Minibinder design against a GntR family transcriptional regulator

Target, a GntR family transcriptional regulator from Rhodobacterales: MKDATGSGQELQADQAFEALLAALRQGTLRANEFISMPKLAELLGFPIAATREAVKRAETQSLVSILPKRGIVVMDASPEVTRACLDMRALLDKEGACRLIRAGVPLPLNSLRGAHETMLQLPQCGSCADLPVQALETDLSLHDMLASGLDNPFLRSAYDANRNRLSVIQAARAFLVDRIVSAMEEHLAIIAALRAQDTEQAAKAIDHHCRQTMRWWGVEER

Starting binder, 85 residues: MDSFEHRIKIKIPNDKNDKAIEELKKAVEEYRDPLFKIKKVYVERKGKKALLVIQLEVNEDENYIEDIRKFLQFVVEKKKELGLA

Predicted starting complex, target first:
């Protein structure tokens, strides 16, 4: 039995998944929140069948847990889960940095540095600049570059799933200008290590950034 | 010699005052500095937010940070002048 279009159903499921990711990133759905499948479908603006497929995909990334006959629960943002996600990102960031340095691939380091240095000046604008938007884009630019070094579809898939989990965790955090400033300075140290082609310096800068993120998020060891 | 491009995103009202926004855009496009160039200025609208996106080309071999700071001060003052603060 053929429904209206099999490919139309799959396209809607992909769109529903992207809508689900957007809701998680924006904090519309929060860590540990329960939502029924009908309410989720309404929230996302997709048919319930496409929403179920999106949820199955999200479950494979540990973004949600399916509660049979009841709906879903968004992933936990406990200190233990948060540390695990940050540790995984640091591990993959270090491997990405190492592979980029070893390969000698030209990197847009001047542009990346400039974006971070400009970000450091934006707080003087007060409410003029959209600090959360700019900070997010600047943060992603560094991590996307590091991930590009992995050049392994399984590592990239793991990196992307972990990024989605971290976006759920970050959505629960208050925006703190002082942390944005310190994070950009930590990123500049990573960029400096890449410019120097120094794998050991990069690993130390990435580990420092990871430890500071844990400290600011209140999940540093215990 | 070498330069880099970067974007600065400035909050603007999403619901009105297209004339004042166009005046801000024009003032930014006309801003001149020896250490960087304004390459492109455009409005980006996403949901409830609107942003003036300013694309810069900066000369990396100069100490451009003070010039960027002064430019940001200009933008803040121009927004106030135009009632867009």

The site covers a helical stretch of the target from Asn110 to Cys125, the loop from Ser127 to Asp130, and nearby Gln134 and Glu137. The binder's first strand lies along the helix and pairs with the loop's backbone, while its second helix rests against target residues from Glu117 to Cys128. Throughout, residues numbered above 100 are the target's and the rest are the binder's. All structures and binding outcomes here are computed, not measured.

Each step makes replacements in the template, which is the best design so far.

1. Here I65R is examined. Ile65, in the binder's second helix, rests against target Glu117 and Gln121. Predicted binding is enhanced, and I65R joins the template. Arg65 lies against Glu117 and Leu120 and forms salt bridges with Glu117 and Glu185, while binder Phe4 settles toward Leu112, Ala115 and Ser141. A long, positive side chain probably suits this acidic patch better than a short hydrophobic one.

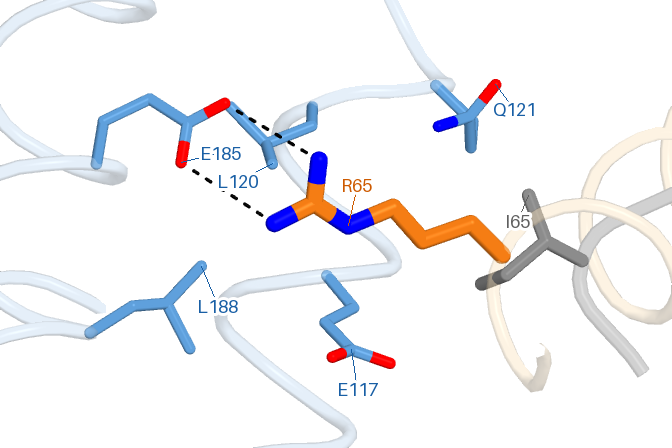
I65R beside target Glu117, Leu120, Gln121 and Glu185, with the old side chain gray, the new one orange and target residues blue. The close-ups each come from a single predicted structure, whose polar contacts are dashed; the text goes by what most predictions agree on, which may be fewer bonds.

2. F4Y+Y64S+R65S+R69M alters Phe4, which lies against target Ser111, Leu112 and Ala115; Tyr64, against Gly114 and Glu117; Arg65, paired with the glutamates; and Arg69, against Gln121. Predicted affinity weakens greatly, and the template stays. No reliable pose emerges. Losing the Arg65 salt bridges may contribute, but the replacements cannot be judged separately.

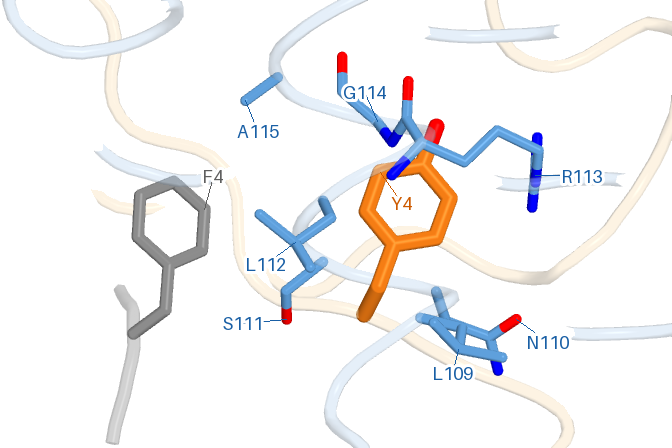
F4Y laid onto the template's pose, beside target residues Leu109 to Ala115.

3. F4L+K9R+K49M+R65A changes Phe4 and Arg65 again, along with Lys9 and Lys49, which form salt bridges with target Glu137 and Asp130 respectively. Relative to the template, the set is predicted to be highly detrimental to binding. The variant cannot be placed with confidence, possibly because Met49 and Ala65 offer no charge to their acidic neighbors.

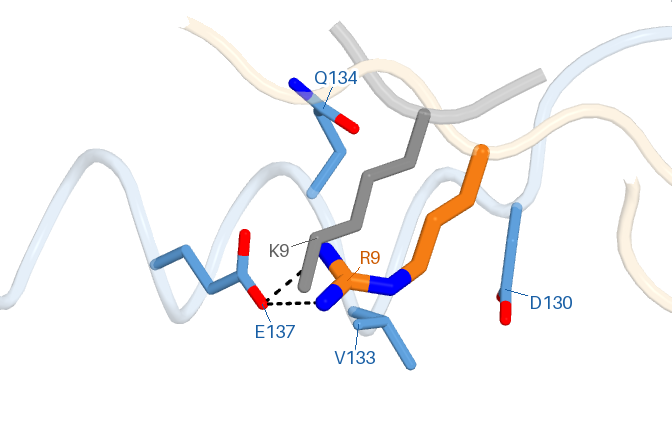
K9R with target Asp130, Val133, Gln134 and Glu137.

4. V58I enlarges Val58, a third-strand residue that only grazes target Asn110, Arg113 and Gly114. In a word, the prediction is worse. Ile58 makes no consistent target contact, and Phe4 slips back toward Asn110 and Gly114. These contacts do not clearly explain the loss.

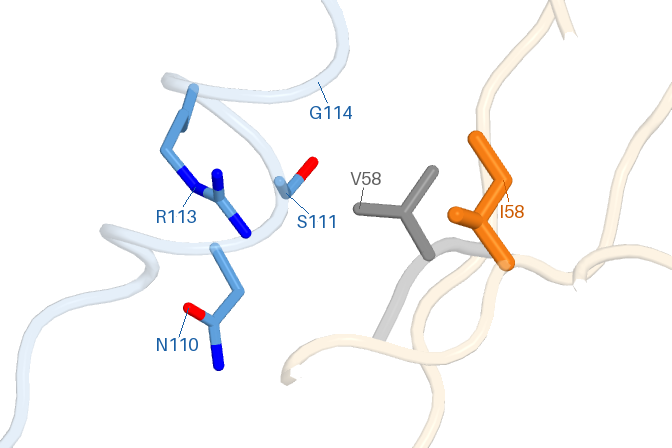
V58I near target Asn110, Ser111, Arg113 and Gly114.

5. L72K replaces Leu72, which sits in the second helix against target Gln121 and Leu122. The model says this severely weakens the interface, leaving no dependable pose. The likely cause is a charge placed on a largely nonpolar patch, where lysine would give up water without gaining an acidic partner.

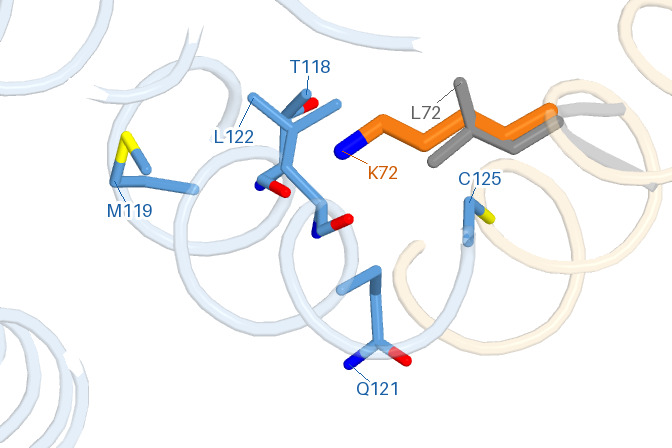
L72K laid onto the template's pose, near target Thr118, Gln121, Leu122 and Cys125.

6. K11F+V58L+Y64H+I68Q changes Val58 and Tyr64, along with Lys11, which hydrogen-bonds to the backbone of target Ser127 and Cys128, and Ile68, which meets Thr118 and Gln121. If these replacements were made, binding would be expected to suffer badly. The new contacts are uncertain. Losing the lysine side chain at the loop or nonpolar packing at position 68 could each play a part.

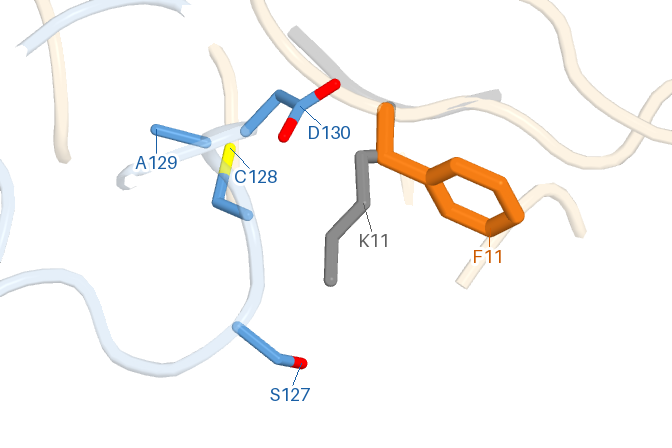
K11F laid onto the template's pose, beside target residues Ser127 to Asp130.

7. Here H6K is examined. His6, on the first strand, lies against target Gly114 and Ala115, hydrogen-bonding to their backbone and to Thr118. Predicted binding is sharply diminished, with no settled pose. A flexible lysine probably cannot reproduce the compact ring's fit and hydrogen bonds.

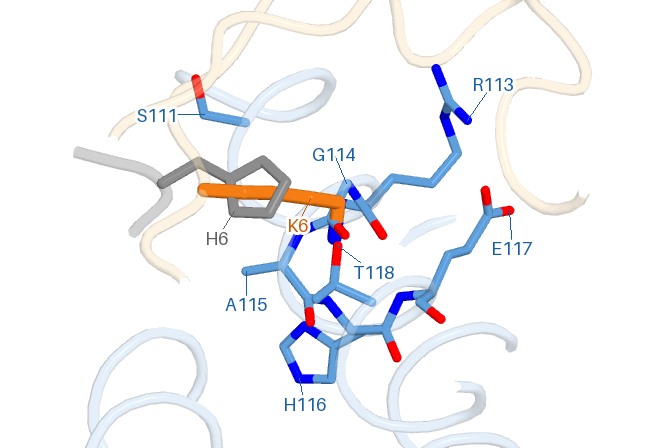
H6K laid onto the template's pose, near target Gly114, Ala115 and Thr118.

8. K9R+E60D+R65L+I68M alters the salt-bridging Lys9 and Arg65, Ile68 on target Thr118 and Gln121, and Glu60, a loop residue that brushes Asn110 and Arg113. Predicted affinity weakens. Arg9 keeps the lysine's contacts and Asp60 gains a salt bridge with Arg113, but Leu65 merely rests on Glu117 and Met68 hardly reaches Thr118. The losses at positions 65 and 68 plausibly outweigh the gain.

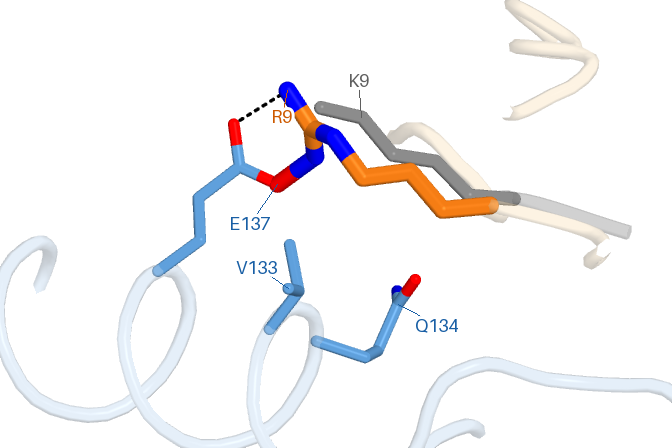
K9R with target Val133, Gln134 and Glu137.

9. L51K+E60R+I68L+L72Y changes Leu51, which lies against target Asp130, together with Glu60 near Arg113 and the Ile68 and Leu72 pair around Gln121. Relative to the template, the set is expected to be very detrimental to binding. No trustworthy pose results. Arg60 may repel Arg113, or Tyr72 may crowd the target helix, but neither is tested alone.

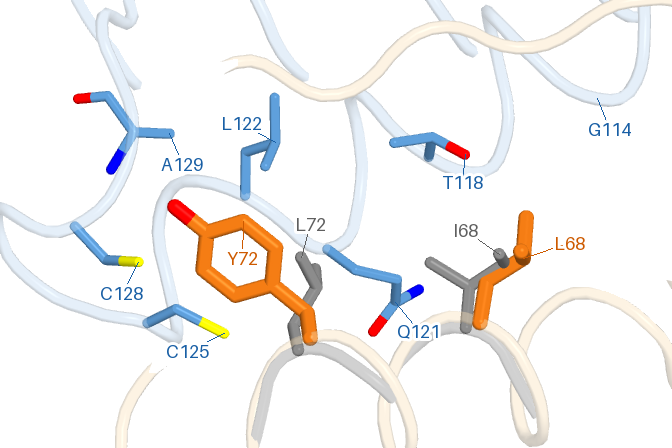
L72Y and I68L laid onto the template's pose, near target Thr118, Gln121, Leu122 and Cys125.

10. I10Y+K11A+E60D+L72E replaces Ile10 and Lys11, both touching target Cys128, as well as Glu60 and Leu72. The prediction, in short, is much worse, and the binder's position is unresolved. Glu72 again puts a charge where leucine sits, which may repeat the problem of step 5, though the other replacements could contribute.

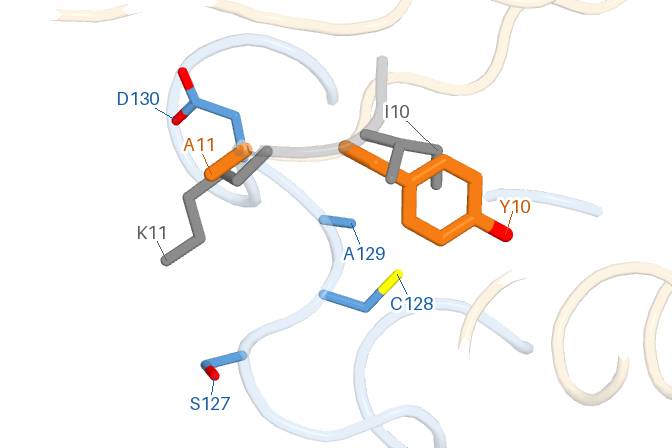
K11A and I10Y laid onto the template's pose, beside target residues Ser127 to Asp130.

11. I68R changes only Ile68, which meets target Thr118 and Gln121. The model says the interface weakens greatly, and it gives no reliable pose. Arginine finds acidic partners at position 65, but one helical turn away it is probably too long and polar for the space.

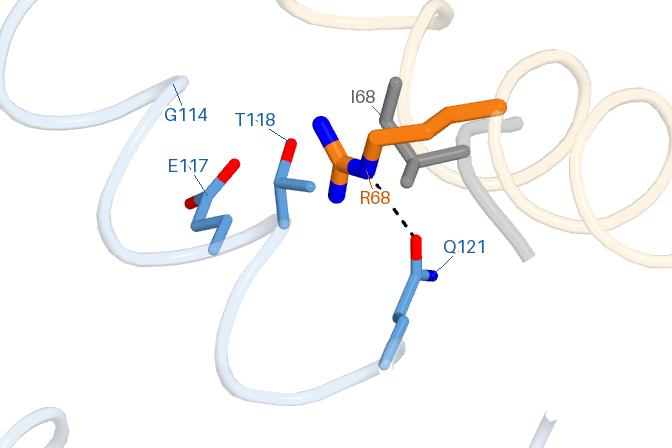
I68R with target Gly114, Glu117, Thr118 and Gln121.

12. K11I+K49H+Y64H+R65N alters Lys11 and Lys49 at the target loop, and Tyr64 and Arg65 around Glu117. If these replacements were made, binding would be expected to be seriously compromised. New contacts cannot be assigned. Removing positive charges that face Asp130, Glu117 and Glu185 is a plausible cause.

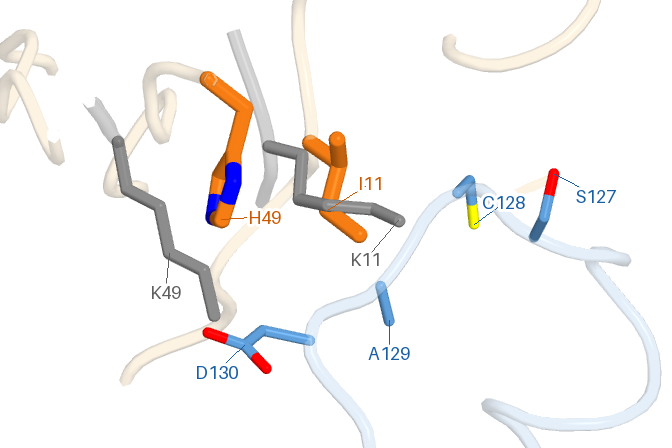
K11I and K49H with target Ser127, Cys128, Ala129 and Asp130.

13. Here I10L+E60Q+D61K+I68T is examined. Ile10 rests on target Cys128, Glu60 and Asp61 skim Arg113, and Ile68 meets Thr118 and Gln121. Predicted binding is diminished. The pose shifts, with Leu10, Gln60 and Thr68 making only glancing contacts and Lys61 none that persists. Looser packing at positions 10 and 68 may be responsible.

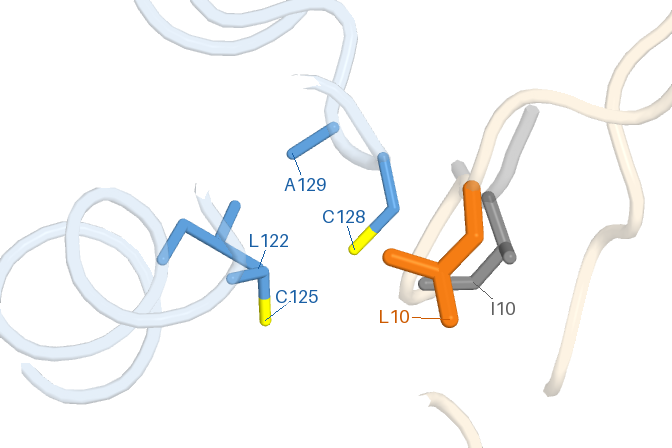
I10L with target Leu122, Cys125, Cys128 and Ala129.

14. H6Y puts a larger ring in place of His6, which hydrogen-bonds to target Gly114, Ala115 and Thr118. Predicted affinity falls steeply, and no convincing pose remains. Taken with H6K, this suggests that the position depends on histidine's size and hydrogen-bonding geometry, which neither a charge nor another ring supplies.

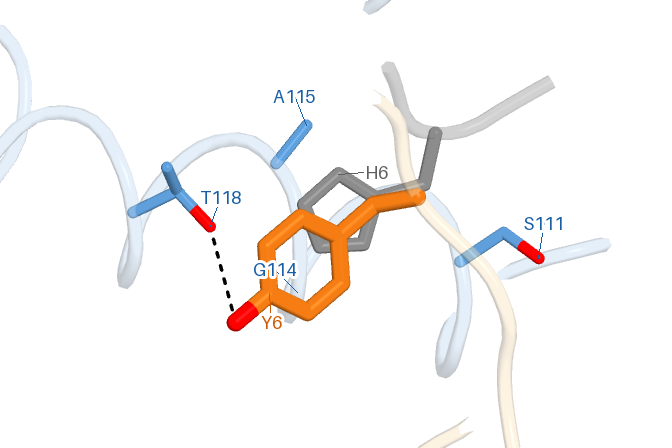
H6Y near target Ser111, Gly114, Ala115 and Thr118.

15. D2E+K9R+V58I+D61E changes Asp2, which has no lasting target contact; Lys9, bonded to Asp130, Gln134 and Glu137; and Val58 and Asp61, both grazing Arg113. Relative to the template, the set is predicted to be highly beneficial for binding, and it is carried forward. The pose shifts. Arg9 keeps only the backbone hydrogen bond to Gln134, and Glu2, Ile58 and Glu61 make no consistent target contact. Glu60 gains a hydrogen bond to Asn110, and Phe4 moves toward Asn110 and Gly114, as it also does in some rejected variants. V58I alone fares worse and K9R appears in rejected sets, so no single replacement earns the credit. The contacts do not explain the size of the gain.

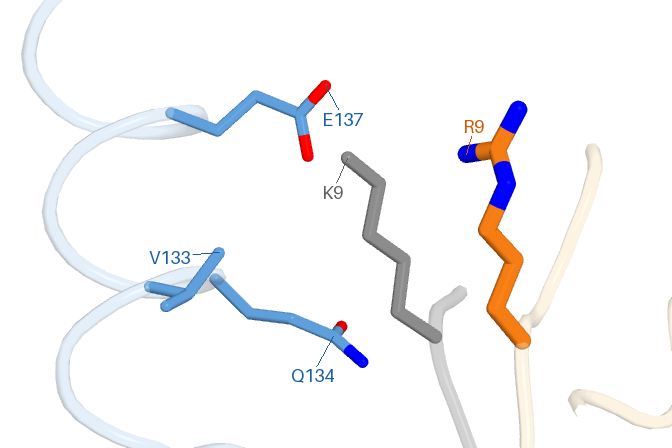
K9R beside target Val133, Gln134 and Glu137.

The best design carries D2E+K9R+V58I+D61E+I65R. It is predicted to bind far better than the starting binder, and its interface is modelled with confidence.

Final sequence: MESFEHRIRIKIPNDKNDKAIEELKKAVEEYRDPLFKIKKVYVERKGKKALLVIQLEINEEENYREDIRKFLQFVVEKKKELGLA

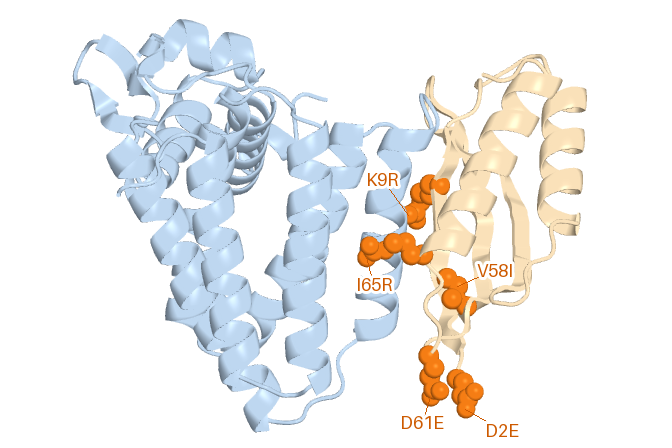
The whole final complex, with the target pale blue, the binder pale orange and side chains that differ from the start as orange spheres.

The predictions favor a binder whose first strand follows the target helix and pairs with the loop. That strand has hydrophobic Phe4 against Asn110, Ser111 and Gly114, Ile8 against Thr118 and Ile10 against Cys128, with backbone hydrogen bonds from positions 9 and 11 to Gln134 and Cys128. Position 6 favors histidine, which fits against Gly114 and Ala115 and hydrogen-bonds to Thr118.

On the second helix, the predictions favor arginine at position 65, facing target Glu117 and Glu185, and aliphatic side chains at 68 and 72, with the unvaried Val76 covering Cys125 and Cys128. The best design also keeps an acidic loop near target Arg113, and its conservative replacements at 2, 9, 58 and 61 are supported only as a group. The predictions disfavor lysine or tyrosine at position 6, arginine at 68 and a charge at 72, and every tested combination that removes Arg65 fares worse.